# Editing an Antibody Against the Ribonuclease P Protein Component

A protein surface that mixes charge, oily side chains and exposed backbone poses an awkward chemical problem. Covering the oily parts releases water, but every polar group buried along the way needs a new partner. The target here, the ribonuclease P protein component from Desulfobulbaceae, offered such a surface across its helices, strands and loops. The binder was an antibody Fv.

Target sequence: MQRFGQQNSGRLRKTREFNRVYRNGARLYGKGFTLVYLQDEQSGSRFSASRLGISVPRKVGNAVQRNRIKRIIREAFRLHREVFPQGSDVVFTVRPGFPLTGMQAVRDAVAALTGSGGSR

Starting antibody: VH: QVQLVQSGAEVKKPGASVKLSCKASGYTSTSDYVHWVRQAPGQSLEWLGWILIGYGSTQYSQKFQDRVTITRDTSARTSYMELSSLRSGDTAVYFCARQENKNGSLGLQYWGKGTLVTVSS VL: DIQMTQSPDSLAVSLGERATINCKSSQSLEEDMFLGYPLAWYQQKPGQPPKVLIYWSSTRYSGVPDRFSASGSGTDFTLTISSLQAADVAVYYCHQFDGEHWTFGQGTKVEIK

Predicted starting complex, target first:
Amino acid sequence: MQRFGQQNSGRLRKTREFNRVYRNGARLYGKGFTLVYLQDEQSGSRFSASRLGISVPRKVGNAVQRNRIKRIIREAFRLHREVFPQGSDVVFTVRPGFPLTGMQAVRDAVAALTGSGGSR
Amino acid sequence: QVQLVQSGAEVKKPGASVKLSCKASGYTSTSDYVHWVRQAPGQSLEWLGWILIGYGSTQYSQKFQDRVTITRDTSARTSYMELSSLRSGDTAVYFCARQENKNGSLGLQYWGKGTLVTVSS
Amino acid sequence: DIQMTQSPDSLAVSLGERATINCKSSQSLEEDMFLGYPLAWYQQKPGQPPKVLIYWSSTRYSGVPDRFSASGSGTDFTLTISSLQAADVAVYYCHQFDGEHWTFGQGTKVEIK
């Protein structure tokens, strides 16, 4: 029995999918990162499911640092899907100086952009 | 196709506050940003901040962060900018401008006509 | 904050000739893979709000004549009017976005010689 739900349900994988989001998506600007999101009926494996792509350029850090950043972002999305843009393909783009060091910090920063953590 | 209608001119004394409004008509999206930009007579454009209409998150210029507050009322399709502790150097035309947040747009495509705020003793 | 410095402060050009306006940032701007640099150009005529001409450093807004073009990278950006017309007499501003803040240049006044 598969408990992960691996097939397309949580990730953007193809370059064409990233490019479509970058070209057409709305932008939410955080400190050291940008969420680009595009609501599209063809973007998810399910009608309301969001998918996540992560972009961490080489300028952000070495491979170990970049992989750690990807991991905490994926974990935040997996555990706290509700704070991310809904029904959307989402690209999480990281910039040099990315200040977030754990999954909870990522969740809180995303919630502040989407208003899901309240009006503070 | 989007029009931004700003509130009328204001005359204020030093130390007072002013709250300006910017109402949108035509097609708008909650993913858009509204920016506030001012221009003193004969001077350059100066960015004050933005508000993301749908989520209400804000960002302010470091110069103004202690005195400026930007809000919105989504049902009224209106953004507000309040500037406190006014001084004569705050005399300017205050513009609102709307950034479409689709198709990778960066520019401030739609502008109000501006509101003159005069601060005099 | 990133500071934007334009040159020249004013410029007089004969009708039909080329006008060139420079904009320099205090720090290198970060290029987007698909869109270009986070920099826009605006035209402002007296008594009017600014009008966007160019965004993402080189992309012309819909309805902007093709005599307006822009280029640049890193810290150095240029707006070019290839054949100046009377309607192009205005003040021109560059404008950058650093991910959090937006900064205007001081403006360049373009006049007919």

All structures and binding outcomes below were computed, and none was measured. Numbering runs sequentially along each chain and follows no antibody convention.

In the starting model, the heavy-chain loops lay mainly along the target strand from Ala26 to Tyr29. The light-chain loops reached target Tyr29, Lys31 and the helix carrying Asn19, Tyr22 and Arg23. In each round, a script made one edit to the best design so far, called the template.

## Round 1: Heavy-chain glycine 104 to leucine

Heavy-chain Gly104, in CDR-H3, only grazed target Arg23, Gly25 and Arg27. The binder bearing leucine was predicted to stick less well than the template and was set aside.

The leucine rested against target Arg23, and contacts shifted elsewhere. Hydrogen bonds to target Tyr29 and Arg95 appeared, while the backbone bond between heavy-chain Asn103 and target Asn24 vanished. The added bulk may have displaced the loop.

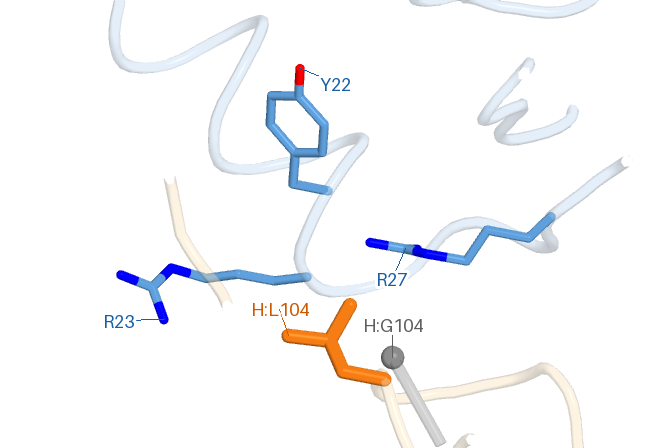
Heavy-chain glycine 104 (gray) to leucine (orange), with target Tyr22, Arg23 and Arg27 in blue. In every panel, a dashed line is a polar contact in that particular model; only those that persist from model to model count as bonds in the text.

## Round 2: Heavy-chain tyrosine 55 to histidine

Heavy-chain Tyr55, in CDR-H2, lay against target Leu28, Leu113 and Thr114. The computed change in binding with histidine was a decrease, so tyrosine stayed.

Histidine kept target Leu113 and Thr114 and hydrogen-bonded to the backbone of Gly115, but lost Leu28. The new bond apparently did not pay for the exchange.

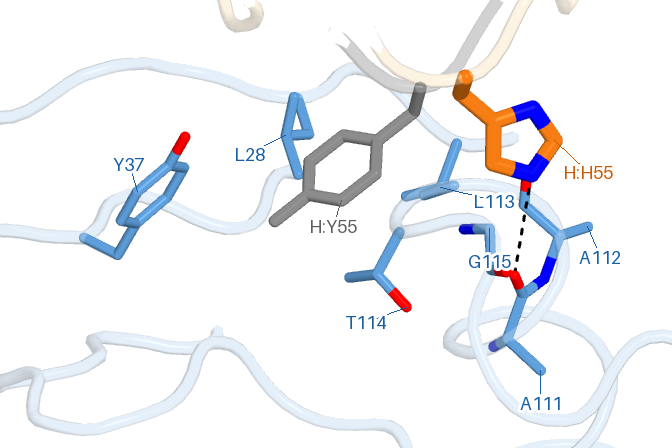
Heavy-chain tyrosine 55 to histidine, with target Leu28, Leu113, Thr114 and Gly115.

## Round 3: Heavy-chain leucine 52 to asparagine

Heavy-chain Leu52, also in CDR-H2, leaned on target Leu28. The binding prediction for asparagine was a gain, and this design became the template.

Asparagine hardly reached target Leu28, while light-chain Glu30 picked up a contact with target Pro96. A polar side chain may have suited the position better, although the local contacts did not explain the gain.

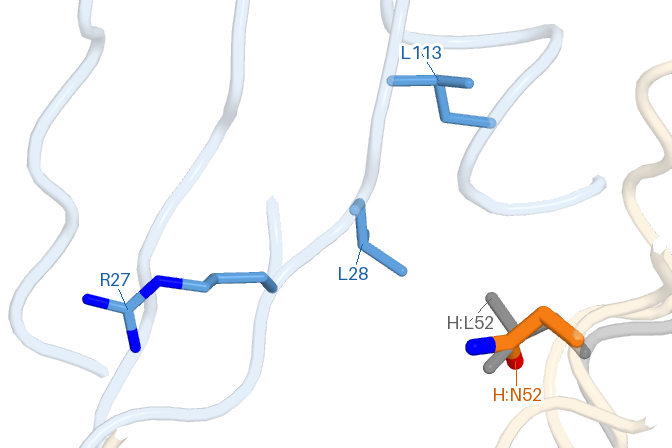
Heavy-chain leucine 52 to asparagine, with target Arg27, Leu28 and Leu113.

## Round 4: Heavy-chain tyrosine 55 to serine

In the new template, heavy-chain Tyr55 contacted target Leu28, Tyr37 and Thr114. After the edit to serine, the modelled interface was plausibly about as stable as before, and the template stood.

Serine merely brushed the target from Ala112 to Gly115. Losing the ring's packing cost surprisingly little, perhaps because so small a polar group could remain in water.

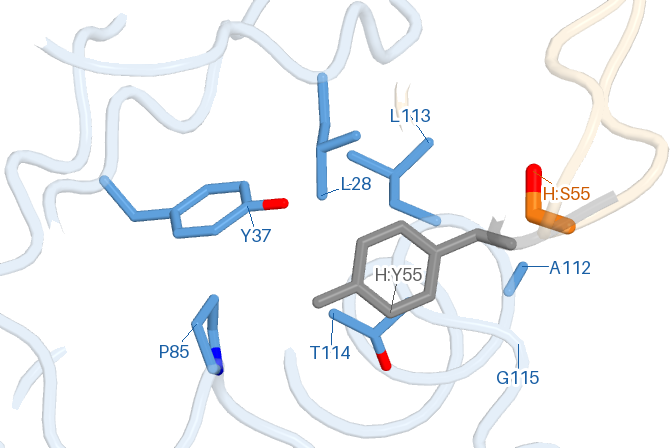
Heavy-chain tyrosine 55 to serine, with target Leu28, Tyr37 and Ala112 through Gly115.

## Round 5: Heavy-chain serine 31 to methionine

Heavy-chain Ser31, in CDR-H1, made glancing contact with target Ala26 and Tyr37. Carrying methionine, the predicted complex appeared about as stable as the template's, and the edit was not kept.

Methionine settled against both residues. The cost of ordering its flexible chain may have cancelled the benefit.

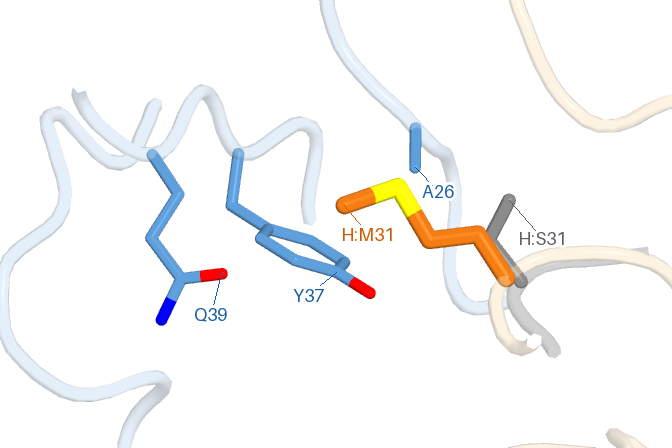
Heavy-chain serine 31 to methionine, with target Ala26, Tyr37 and Gln39.

## Round 6: Heavy-chain asparagine 52 to histidine

Heavy-chain Asn52 sat just within reach of target Leu28. Here histidine kept predicted binding roughly steady, so asparagine remained.

The ring restored packing against target Leu28, and light-chain Phe34 regained target Arg23. However, heavy-chain Asn101 lost its packing against target Arg27, and light-chain Glu30 left target Pro96. These changes plausibly balanced.

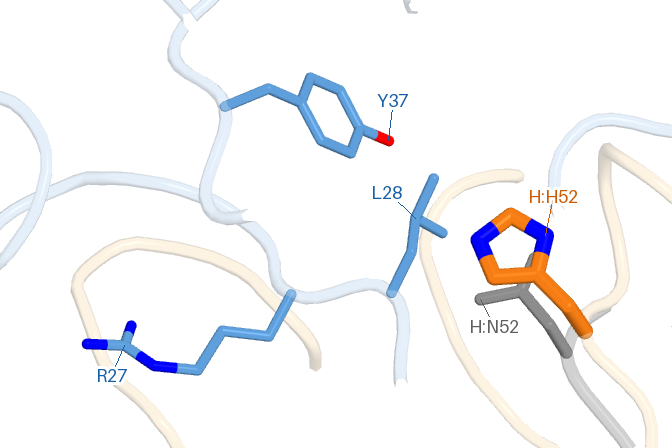
Heavy-chain asparagine 52 to histidine, with target Arg27, Leu28 and Tyr37.

## Round 7: Heavy-chain tyrosine 33 to leucine

Heavy-chain Tyr33, in CDR-H1, hydrogen-bonded to the backbone of target Arg27 and pressed against target Tyr29. The binder bearing leucine was expected to hold the target less well than the template and was dropped.

Leucine preserved the contact with target Tyr29, but its side chain could form no hydrogen bond. That missing bond probably accounted for the loss.

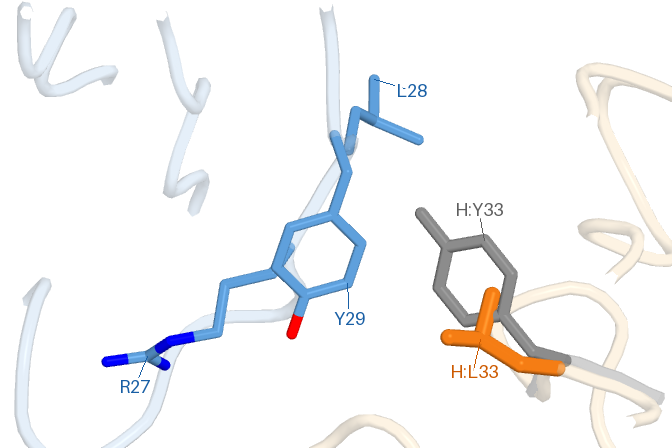
Heavy-chain tyrosine 33 to leucine, with target Arg27, Leu28 and Tyr29.

## Round 8: Heavy-chain tyrosine 55 to glutamine

Heavy-chain Tyr55 still spanned target Leu28, Tyr37 and Thr114. With glutamine, computed binding decreased, and the template was unchanged.

Only the contact with target Thr114 survived. Since serine had been tolerated, lost packing could not be the whole explanation. Glutamine may have been long enough to shed some water without finding a polar partner.

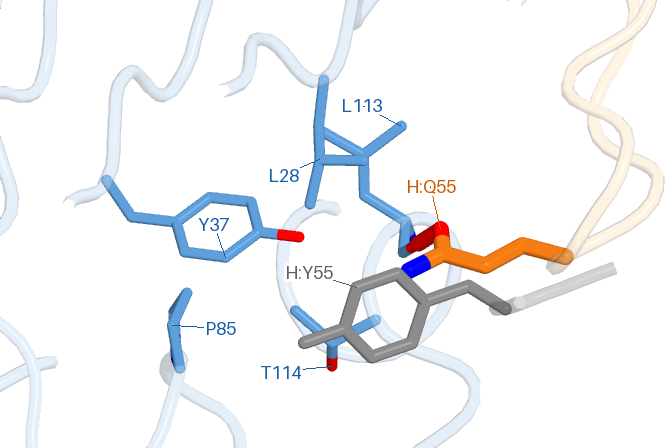
Heavy-chain tyrosine 55 to glutamine, with target Leu28, Tyr37 and Thr114.

## Round 9: Heavy-chain asparagine 101 to alanine

Heavy-chain Asn101, in CDR-H3, fitted against target Ala26 and Arg27 and hydrogen-bonded to the latter's backbone. The binding prediction for alanine was a loss, so asparagine was retained.

Alanine only skimmed target Gly25, Ala26 and Arg27. Removing the amide took away both the bond and the close fit, which was the likely cause.

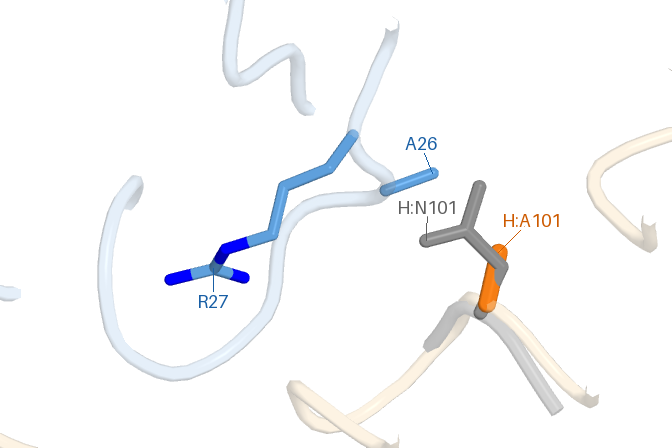
Heavy-chain asparagine 101 to alanine, with target Ala26 and Arg27.

## Round 10: Heavy-chain tyrosine 33 to aspartate

Heavy-chain Tyr33 linked the backbone of target Arg27 with neighbouring Tyr29. After the edit to aspartate, the modelled interface was plausibly far less stable, and the design was discarded.

No reliable bound arrangement emerged, so the new contacts were unknown. On chemical grounds, aspartate was probably too short to do either job, and its charge would have been costly to bury.

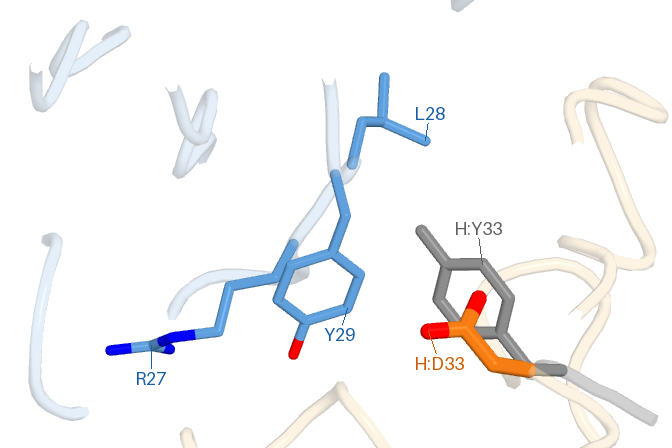
Heavy-chain tyrosine 33 to aspartate, with target Arg27, Leu28 and Tyr29.

## Round 11: Light-chain phenylalanine 34 to tyrosine

Light-chain Phe34, in CDR-L1, rested on the target helix at Asn19 and Tyr22. Carrying tyrosine, the computed complex appeared about as stable as before, and the template stayed.

Tyrosine held target Tyr22 but no longer Asn19. Its added hydroxyl seemed to find no useful partner.

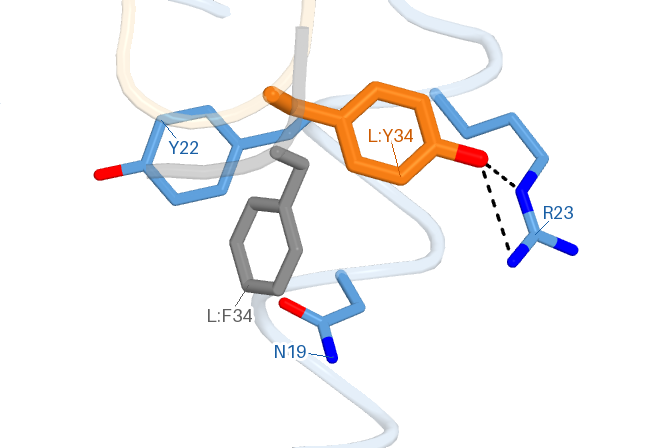
Light-chain phenylalanine 34 to tyrosine, with target Asn19, Tyr22 and Arg23.

## Round 12: Heavy-chain tyrosine 55 to leucine

Heavy-chain Tyr55 covered the patch formed by target Leu28, Tyr37 and Thr114. Here leucine lowered predicted binding and was not adopted.

It reached target Leu28 and Thr114 but missed Tyr37. Taken with histidine, glutamine and serine, this suggested that partly filling the site was worse than either filling it or leaving it open.

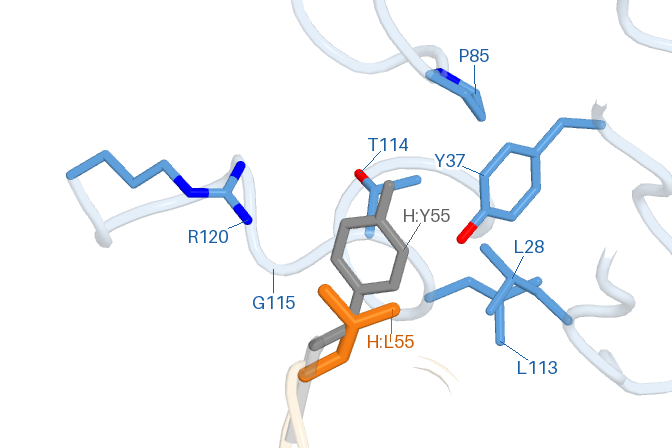
Heavy-chain tyrosine 55 to leucine, with target Leu28, Tyr37 and Thr114.

## Round 13: Light-chain phenylalanine 34 to methionine

Light-chain Phe34 again began against target Asn19 and Tyr22. The binder bearing methionine was predicted to stick better than the template and replaced it.

Methionine touched the same residues, so no new partner explained the gain. Its flexible chain may have followed the helix surface more closely than either rigid ring.

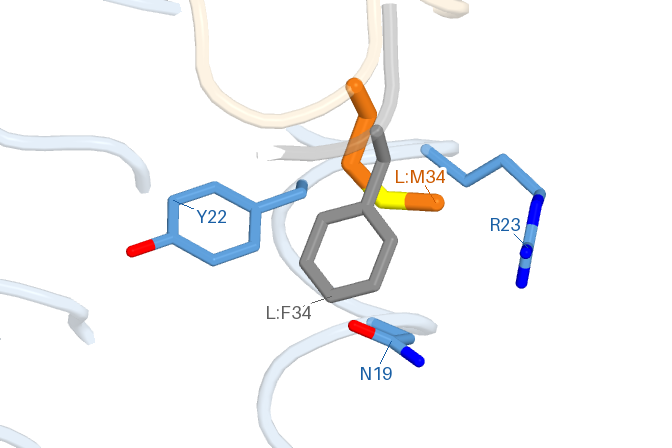
Light-chain phenylalanine 34 to methionine, with target Asn19, Tyr22 and Arg23.

## Round 14: Heavy-chain asparagine 52 to glycine

Heavy-chain Asn52 had only marginal contact with target Leu28. The computed change in binding with glycine was a large decrease, and asparagine stayed.

Glycine made no lasting contact with the target, and heavy-chain Tyr55 lost target Tyr37. Those changes seemed too small for such an effect. Because glycine permits many backbone conformations, it may have loosened CDR-H2 as a whole.

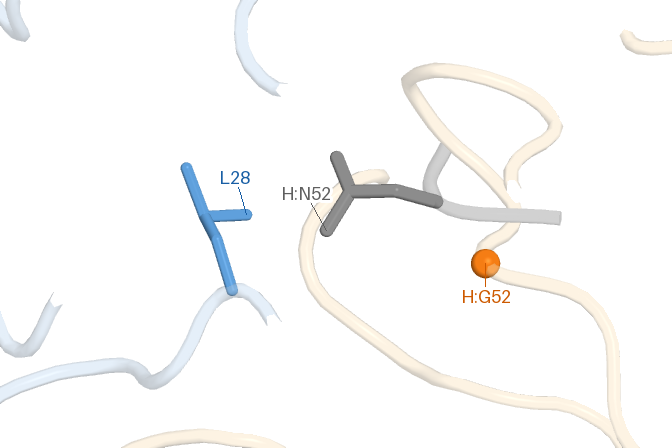
Heavy-chain asparagine 52 to glycine, with target Leu28.

## Round 15: Heavy-chain asparagine 101 to leucine

Heavy-chain Asn101 retained its fit against target Ala26 and Arg27, including the hydrogen bond. The binding prediction for leucine was a large loss, leaving the template in place.

Although similar in size to asparagine, leucine barely met target Gly25, Ala26, Arg27 and Tyr29. Like alanine it lacked the amide, and its branched hydrocarbon may also have fitted poorly beside polar backbone.

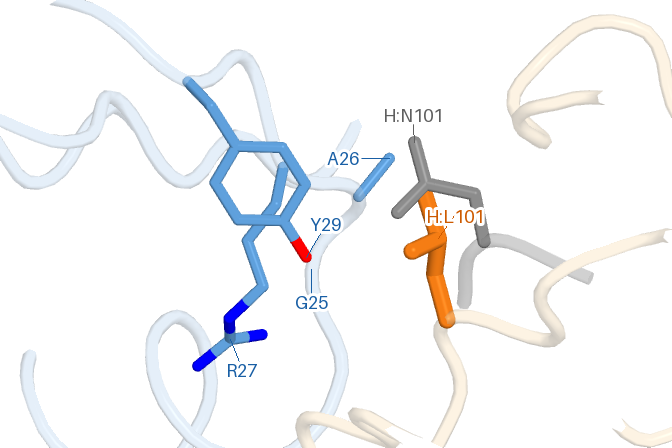
Heavy-chain asparagine 101 to leucine, with target Gly25, Ala26, Arg27 and Tyr29.

## Round 16: Light-chain leucine 35 to phenylalanine

Light-chain Leu35, in CDR-L1, scarcely reached target Arg27. After the edit to phenylalanine, the modelled interface was plausibly more stable, and this design became the template.

The ring lay against target Tyr22 and Arg23. Elsewhere, heavy-chain Lys102 met target Ala26, and light-chain Glu100 hydrogen-bonded to the backbone of target Gly32. The ring probably filled unused space beside the helix and may have helped seat the other loops.

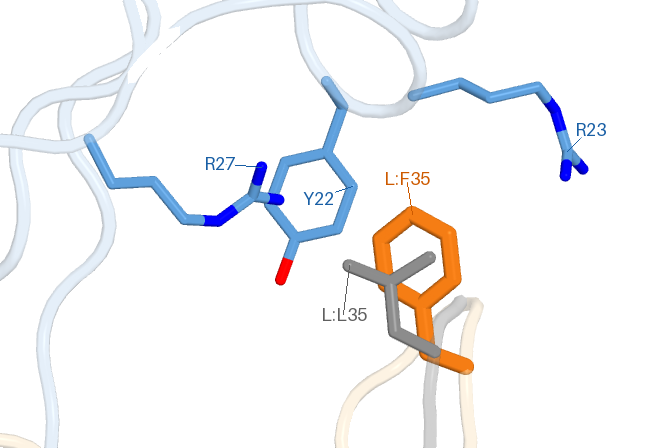
Light-chain leucine 35 to phenylalanine, with target Tyr22, Arg23 and Arg27.

## Round 17: Light-chain methionine 33 to phenylalanine

Light-chain Met33, in CDR-L1, contacted target Phe18 and Tyr22. Here phenylalanine left predicted binding about level and was not carried forward.

It kept target Tyr22 but lost Phe18. Its broader face may have compensated for the lost contact.

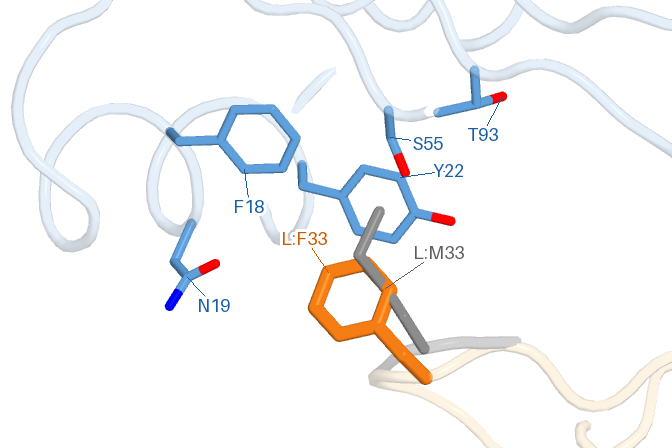
Light-chain methionine 33 to phenylalanine, with target Phe18, Asn19 and Tyr22.

## The resulting design

The best design came from round 16. It combined heavy-chain leucine 52 to asparagine, light-chain phenylalanine 34 to methionine and light-chain leucine 35 to phenylalanine. It was predicted to bind far better than the starting antibody, and its interface was modelled with confidence.

Final antibody: VH: QVQLVQSGAEVKKPGASVKLSCKASGYTSTSDYVHWVRQAPGQSLEWLGWINIGYGSTQYSQKFQDRVTITRDTSARTSYMELSSLRSGDTAVYFCARQENKNGSLGLQYWGKGTLVTVSS VL: DIQMTQSPDSLAVSLGERATINCKSSQSLEEDMMFGYPLAWYQQKPGQPPKVLIYWSSTRYSGVPDRFSASGSGTDFTLTISSLQAADVAVYYCHQFDGEHWTFGQGTKVEIK

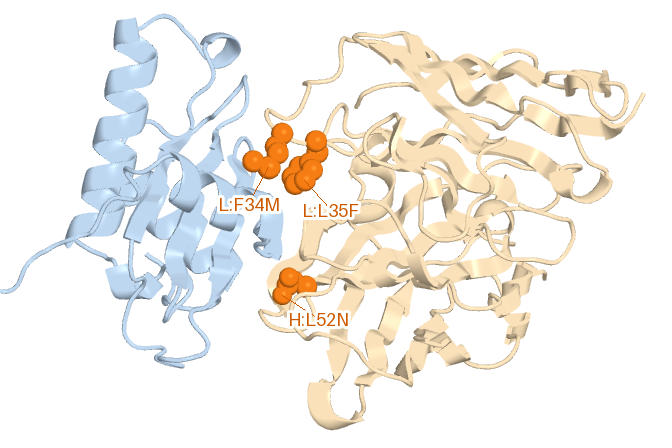
The whole final complex, with the target in pale blue, the binder in pale orange and the side chains that differ from the start as orange spheres.

## What this target wanted from a binder

Along the target strand, the predictions favored side chains that could both pack and hydrogen-bond to backbone. Heavy-chain Tyr33 and Asn101 each bonded to target Arg27, and every replacement tried lowered predicted binding. In the final model, heavy-chain Asn103 and Gly104 added backbone bonds to target Asn24 and Arg23, respectively.

At the helix, the predictions favored hydrophobic cover around target Tyr22. That meant a flexible methionine at light-chain position 34, an aromatic ring at 35, and either methionine or phenylalanine at 33. Nearby, light-chain Asp32 hydrogen-bonded to target Tyr22 and light-chain Glu30 formed a salt bridge with target Lys59, although no edit tested either.

Near target Leu28, they favored a polar side chain, asparagine or histidine, at heavy-chain position 52. Tyrosine suited heavy-chain position 55, with serine about equal.

The heavy-chain choices they disfavored were leucine and especially aspartate at 33, leucine and especially glycine at 52, the mid-sized histidine, glutamine and leucine at 55, alanine and especially leucine at 101, and the bulk of leucine at 104.